Student: I have an acyl carrier protein from Burkholderiales and a 66-residue minibinder.

Target sequence: MRPRLFREDQQLLALAALRVDDSICEFAREFDCRKVDTWIIRAVYEQLQMRLRHLHPAFPVRADDRLKEDLFLDDDDLEMDLVHEIEERTGRSLKDFSANPCRGKVVTVSDLVLFFQAQPKAESAT

Starting design: MSYVERLLEAFKAEGFPEAMRESILRYLVERLGYDPDGGESEEAREKAIEVLEFVLEQVRRARRAR

A model of the two together, with the target as the first chain:
């Protein structure tokens, strides 16, 4: 076991212990659901929980958690697995994000939600 | 009662929900190799203690600061 991975697990377990009363409801309240698709909010929350299932069956994610520094998700996790599942669930295409105002600035979980909100819906056919 | 069991009881005394205590125990067993029946390696037991002490101390510090 790598020492850094073990220490990361300790910190995540401590976060979960401090957040025993959190639910998706607390997470969702950080967003204006009139401006942000609730389907995106749920997809991001649940897919992050799936990535953390080795520690906790329903990790209490918060909107201001930093993806790399607080949740210890590396670039491969974010670019290969997590965002692909969110794209599939939300229908928000990852083919082109050059016009996305959040491009290159996604640090927190809330940034990730807003990134997908700004992405166009995928075409059902070319 | 083993020291690991005493630490788990300390979580109960701090008011941790049973679901959270079960989640921590599952991590100790599945990822660190802890054995509730006492058959774990010394390394697994030492790592289990390290995790429990760290988490418990973080919770206690947070509660004292309030």
């Amino acid at each position: 076991m790598r020492p850094r991975l073990f220490r990361e697990d300790q910190q995540l377990l401590a976060l979960a212990a401090l957040r025993v009363d959190d639910s998706i409801c607390e997470f969702a309240r950080e967003f204006d659901c009139r401006k942000v698709d609730t389907w995106i909010i749920r997809a991001v929350y649940e897919q992050l929980q799936m990535r953390l299932r080795h520690l906790h069956p329903a990790f209490p994610v918060r909107a201001d958690d930093r993806l790399k520094e607080d949740l210890f998700l590396d670039d491969d996790d974010l670019e290969m697995d997590l965002v692909h599942e969110i794209e599939e669930r939300t229908g928000r295409s990852l083919k082109d994000f050059s016009a996305n105002p959040c491009r290159g600035k996604v640090v927190t979980v809330s940034d990730l939600v807003l990134f997908f909100q700004a992405q166009p819906k995928a075409e059902s056919a070319t | 009662m083993s020291y690991v069991e005493r630490l788990l009881e300390a979580f109960k005394a701090e008011g941790f929900p049973e679901a959270m205590r079960e989640s921590i125990l599952r991590y100790l067993v599945e990822r660190l190799g802890y054995d509730p029946d006492g058959g774990e390696s010394e390394e697994a037991r030492e790592k289990a203690i390290e995790v429990l002490e760290f988490v418990l101390e973080q919770v206690r510090r947070a509660r004292r600061a309030r």

How does the binder sit?

Tutor: The structures and outcomes we discuss are all computed, and none is measured. The binder uses its second and third helices and a loop. On helix 2, Tyr27 hydrogen-bonds to target Asp9 and lies against target Leu13 and Leu55, while Met20 covers target Ala16, Ala17 and Val20. Helix 3 follows the target from Phe6 to Leu18, and the loop's Phe16 and Pro17 meet target Ala17 and Val20.

Student: If the starting design acquires S23D and R31L, which way does predicted binding move?

Tutor: Downward. Ser23 hydrogen-bonds to the backbone of target Leu55, whereas Asp23 rests against target Pro57, perhaps an awkward place for a charge. Leu31 also loses most of Arg31's contact with target His54. Either could be responsible, and the starting design remains the current lead.

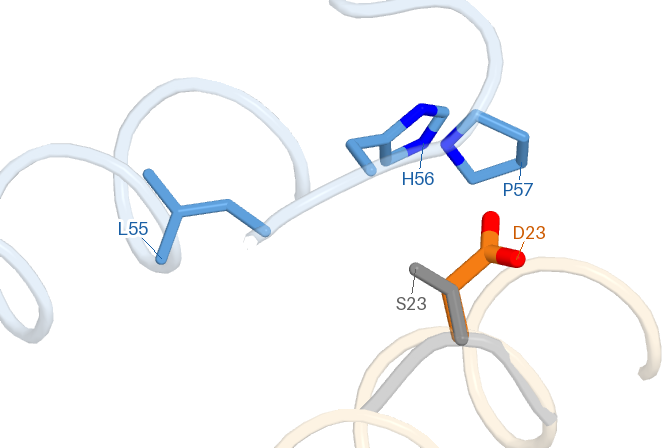
S23D near target Leu55, His56 and Pro57, with the old side chain gray, the new one orange and target residues blue. In every panel, a dashed line is a polar contact in that particular model; the discussion ignores those that don't recur across predictions.

Student: Would skipping R26K with V51F mean missing a better binder?

Tutor: No, predicted binding is about the same. Lys26 gives up Arg26's faint touch on target Pro57. Val51 meets only target Phe6, while the larger Phe51 also reaches target Asp9, Gln10 and Leu13. But neighboring contacts shift: Tyr27 leaves target Leu13, and Phe54 trades target Gln11 for Arg7. Gains and losses may cancel, and neither substitution is kept.

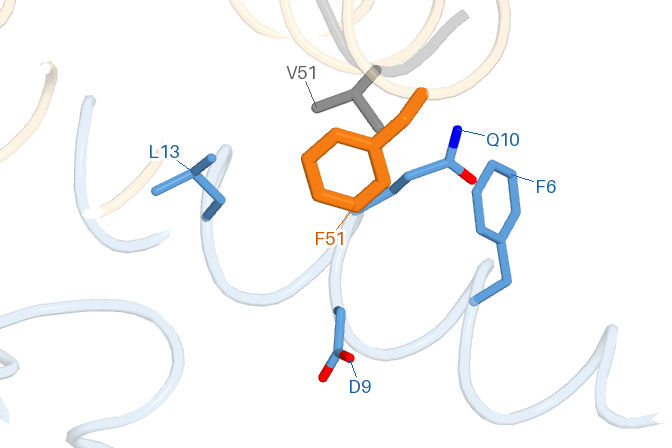
V51F with target Phe6, Asp9, Gln10 and Leu13.

Student: Do P17N and E50K improve predicted binding?

Tutor: No, it is far worse, and the binder cannot be placed reliably. In the lead, Pro17 touches target Val20, and Glu50 lies against target Phe6 and hydrogen-bonds to target Gln10. Asparagine may loosen the loop, while lysine reverses the charge and cannot accept a hydrogen bond.

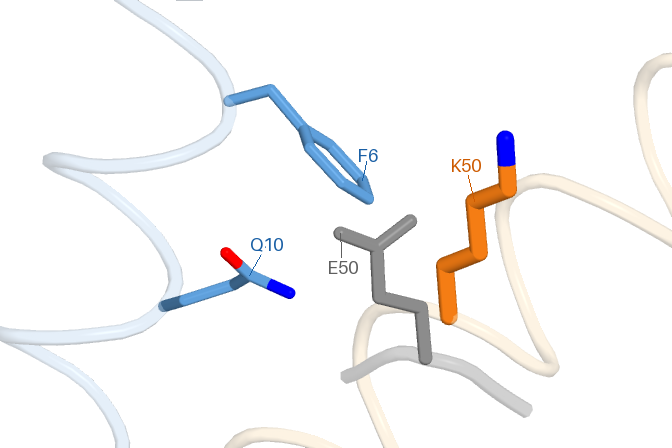
E50K beside target Phe6 and Gln10.

Student: What is the expected outcome of S23A with Q58T?

Tutor: A large predicted improvement, making this the current lead. Ala23 gives up the hydrogen bond to target Leu55's backbone and sits against target His56, so that bond appears dispensable. Thr58 keeps Gln58's contact with target Ala14 using a shorter side chain. Compact residues may let the surfaces fit more closely, though the credit belongs to the pair.

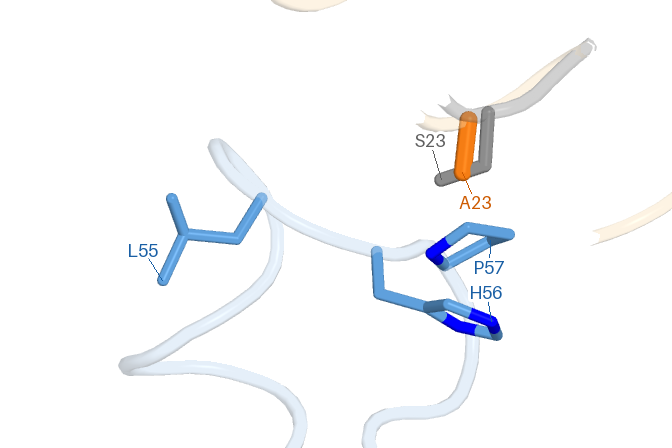
S23A with target Leu55, His56 and Pro57.

Student: Suppose the new lead takes M20F and V55E. Where does binding go?

Tutor: Sharply down in the prediction, with no dependable placement. The lead's flexible Met20 fits among target Ala16, Ala17, Val20 and His56, where a rigid ring may not. Its Val55 covers target Leu13 and Ala14, nonpolar neighbors that offer glutamate's charge no partner.

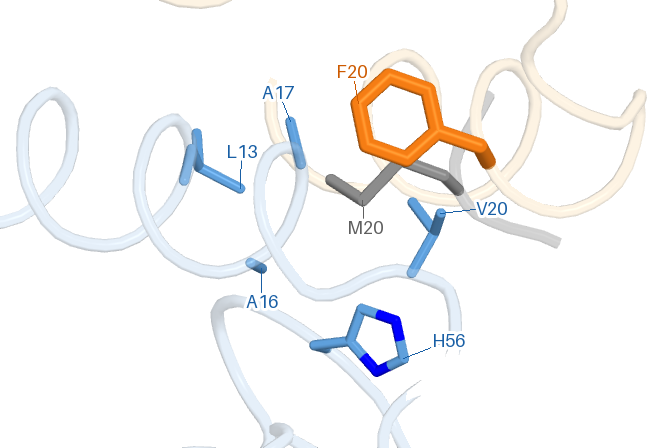
M20F, laid onto the earlier design's pose, near target Ala16, Ala17, Val20 and His56.

Student: Would I miss anything by leaving out L8F with R31E?

Tutor: Yes, that design is predicted to bind better and becomes the current lead. Like Arg31, Glu31 touches target His54, but it adds a salt bridge to target Arg4. Putting a negative charge near that arginine is a plausible explanation. Neither Leu8 nor Phe8 makes lasting target contact, although an indirect effect remains possible.

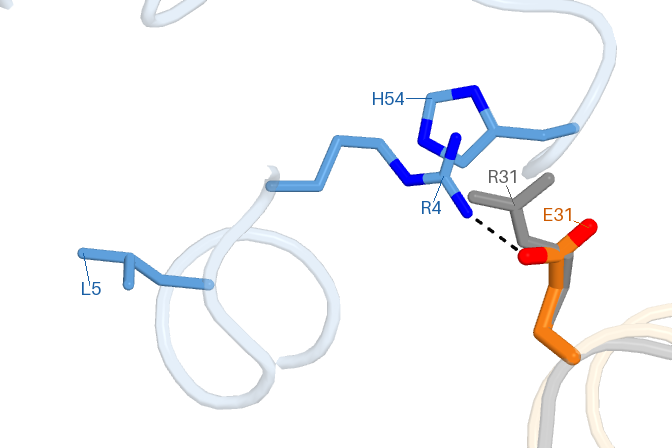
R31E with target Arg4, Leu5 and His54.

Student: Do Y27H and V55T help?

Tutor: No, predicted binding is much worse and the pose becomes uncertain. Histidine is shorter than Tyr27 and may be unable both to reach target Asp9 and to cover target Leu13, His54 and Leu55. Threonine keeps Val55's shape but brings a hydroxyl to the nonpolar patch at target Leu13 and Ala14.

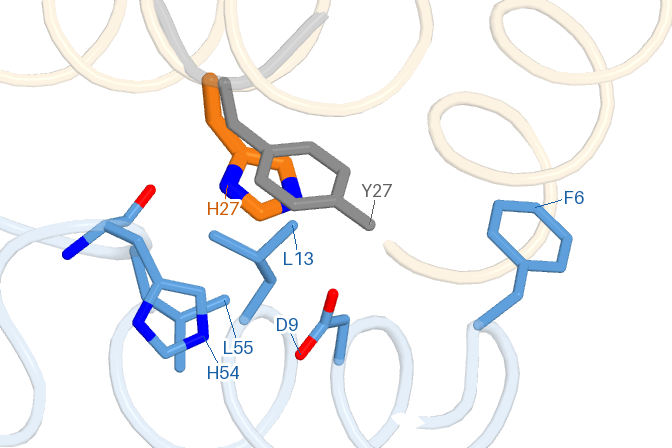
Y27H, laid onto the earlier design's pose, with target Asp9, Leu13, His54 and Leu55.

Student: How should A23V, Y27F and E31I compare with the lead?

Tutor: Binding is likely impaired. Phe27 retains most of tyrosine's packing but has no hydroxyl to bond with target Asp9. Ile31 loses both the salt bridge to target Arg4 and the contact with target His54. Val23 reaches target Pro57 as well as His56, while Met20 loses that histidine and Glu50 its bond to target Gln10. The lost polar contacts probably matter, but no substitution is isolated.

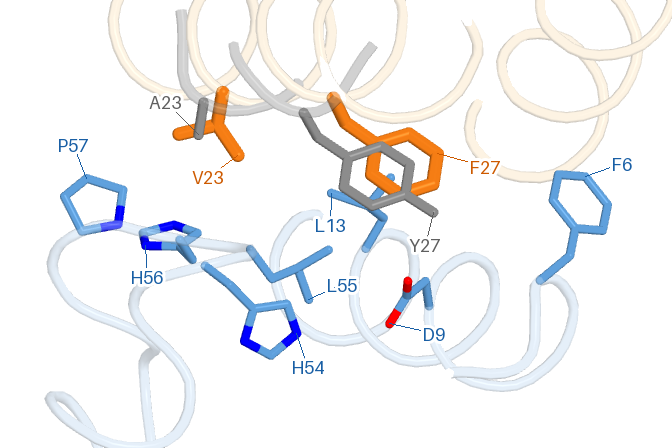
Y27F and A23V near target Asp9, Leu13, Leu55, His56 and Pro57.

Student: If the lead gains M20K and K47L, which way does it move?

Tutor: Far downward in predicted binding, and the binder settles in a different pose. Lys20 leaves methionine's site around target Ala16, Ala17, Val20 and His56, instead touching target Leu18 and hydrogen-bonding to its backbone. Leu47 meets target Phe6, as Lys47 does, plus target Arg7. The shift suggests that methionine's site accommodates a charge poorly.

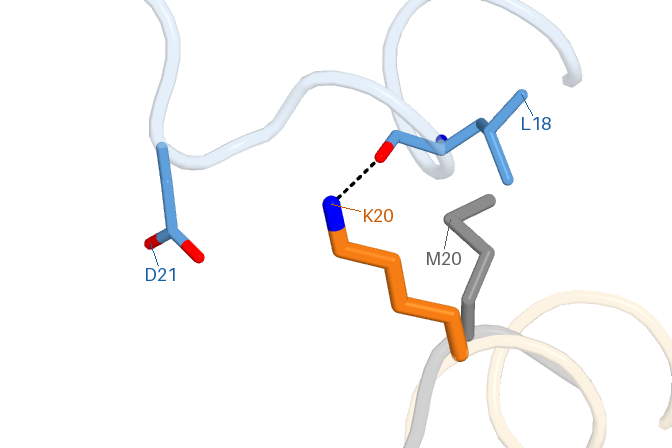
M20K with target Leu18 and Asp21, the old binder laid onto the new pose.

Student: Would dropping M20K with Y27Q cost me a better binder?

Tutor: No, the predicted decline is large, and no trustworthy pose emerges. Lysine again replaces the nonpolar Met20. Glutamine can hydrogen-bond, but lacks the broad ring that Tyr27 lays against target Leu13, His54 and Leu55.

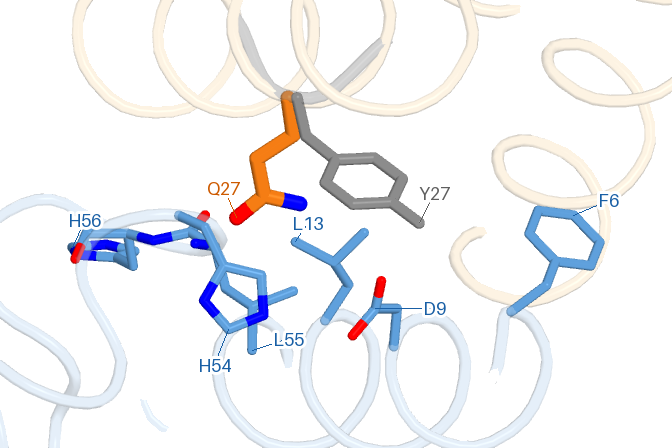
Y27Q, laid onto the earlier design's pose, near target Asp9, Leu13, His54 and Leu55.

Student: Is binding any better with R26N and V55W?

Tutor: It is predicted to be far worse, with the binder's position unresolved. In the current lead, Arg26 hydrogen-bonds to the backbone of target Arg53, probably beyond asparagine's reach. Tryptophan is hydrophobic, but may be too bulky for Val55's space against target Leu13 and Ala14.

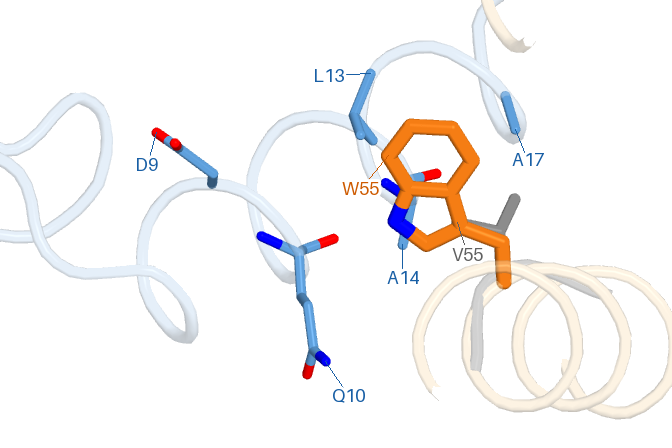
V55W, laid onto the earlier design's pose, near target Leu13, Ala14 and Ala17.

Student: What should I expect from E31Y with V51K?

Tutor: A large loss of predicted binding, without a credible docked arrangement. Tyrosine cannot reproduce Glu31's salt bridge to target Arg4. Lysine brings a charge to Val51's place beside target Phe6, where the earlier design tolerates a nonpolar phenylalanine.

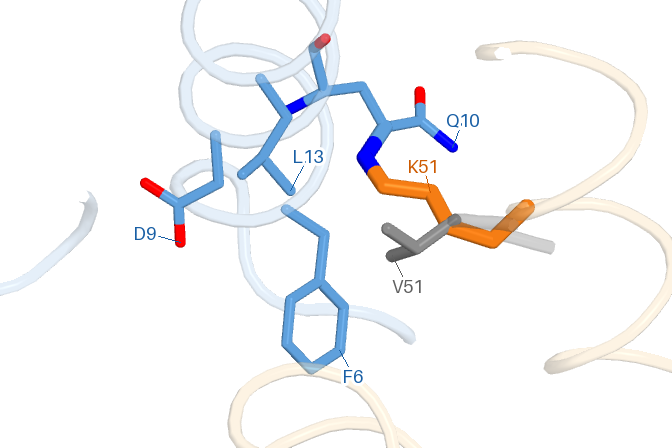
V51K with target Phe6, Asp9, Gln10 and Leu13.

Student: Imagine adding F16S and A62H. Which direction then?

Tutor: Steeply downward, the prediction says, and the placement is unreliable. The lead's Phe16 touches target Ala17, and its Ala62 only grazes target Leu18. Such modest contacts hardly explain the drop. Serine might remove support for the binder's own fold, or histidine might crowd the interface edge.

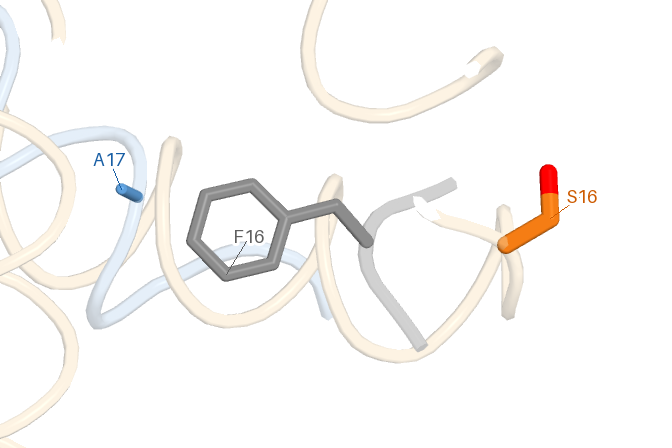
F16S, laid onto the earlier design's pose, beside target Ala17.

Student: If I pass over E31K with F54Y, do I miss an improvement?

Tutor: No, predicted binding declines. Lys31 loses the salt bridge, carries the same charge as target Arg4 and just brushes target His54. Tyr54 keeps Phe54's contacts with target Gln10, Gln11 and Ala14. That points toward the charge reversal, without clearing the added hydroxyl.

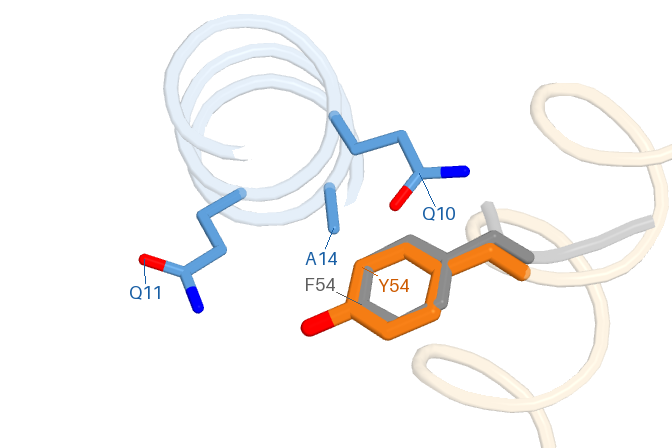
F54Y with target Gln10, Gln11 and Ala14.

Student: Do F16M, E50S and V51L make a better binder?

Tutor: Yes, predicted binding rises, and this becomes the current lead. Leu51 extends valine's contact with target Phe6 to target Gln10 and Leu13. Ser50, like glutamate, touches target Phe6 and hydrogen-bonds to target Gln10, and it adds a backbone hydrogen bond with that glutamine. Met16 has less contact with target Ala17 than phenylalanine does, and Val59 loses that alanine, while Thr58 gains target Leu18. A closer fit around target Gln10 may explain the gain, but all three substitutions share the credit.

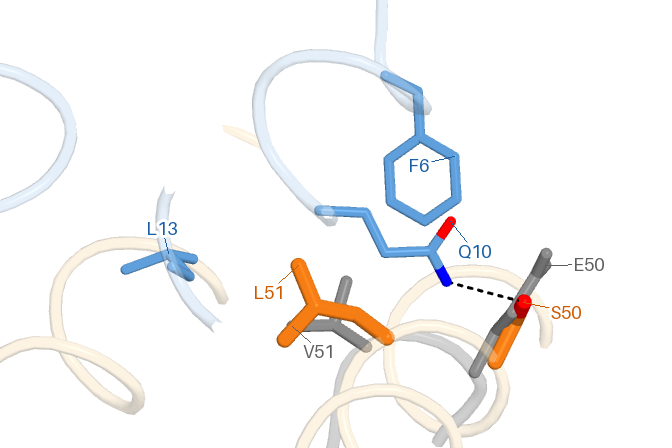
V51L and E50S with target Phe6, Gln10 and Leu13.

Student: What is the expected outcome of Y27K with F54A?

Tutor: Binding is likely much impaired, and no convincing pose is found. Lysine could in principle pair with target Asp9, but cannot supply Tyr27's ring. Alanine removes most of the surface that Phe54 presents to target Gln10, Gln11 and Ala14. The lead stays as it is.

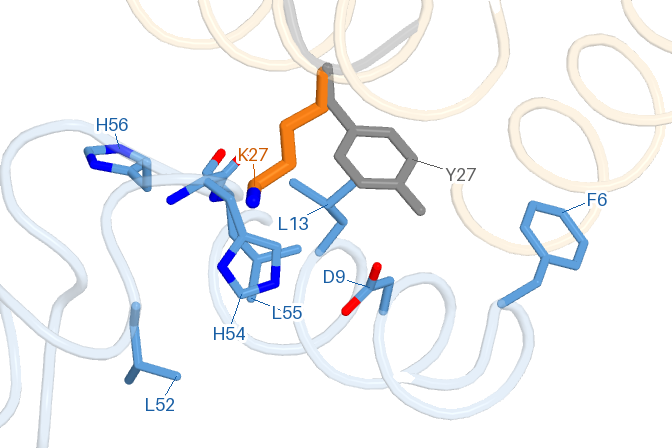
Y27K, laid onto the earlier design's pose, near target Asp9, Leu13, His54 and Leu55.

Student: Which design is best overall?

Tutor: The one carrying L8F, F16M, S23A, R31E, E50S, V51L and Q58T. It is predicted to bind far better than the starting design, with a confidently modelled interface.

Final design: MSYVERLFEAFKAEGMPEAMREAILRYLVEELGYDPDGGESEEAREKAISLLEFVLETVRRARRAR

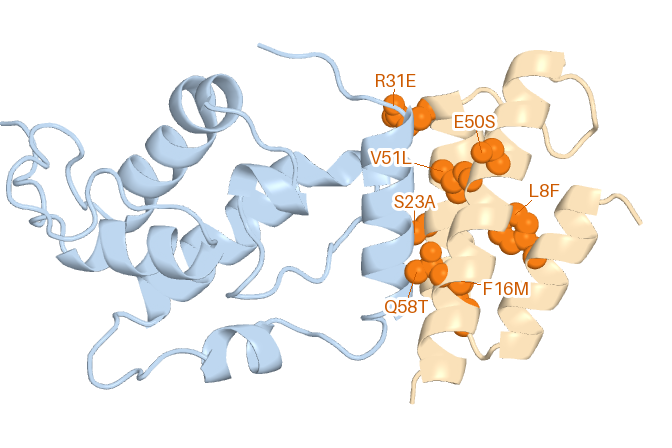
The final complex, with the target pale blue, the binder pale orange and side chains that differ from the start as orange spheres.

Student: So what does this target want from a binder?

Tutor: The predictions favor a fitted nonpolar center with polar contacts around it. On binder helix 2, that means flexible Met20 over target Ala16, Ala17 and Val20, small Ala23 against target His56, and Tyr27, whose ring covers target Leu13 and Leu55 while its hydroxyl bonds to target Asp9. Long Arg26 reaches target Arg53's backbone, and acidic Glu31 pairs with target Arg4.

On helix 3, they favor Ser50 bonding to target Gln10, Leu51 spanning target Phe6 and Leu13, aromatic Phe54 over target Gln10 and Gln11, and compact Val55 and Thr58 around target Ala14.

They disfavor charges at binder positions 20, 51 and 55, a polar or bulky residue at 55, replacing Tyr27, and giving up the acid at 31. Since every design changes several residues together, each preference is an inference from combinations.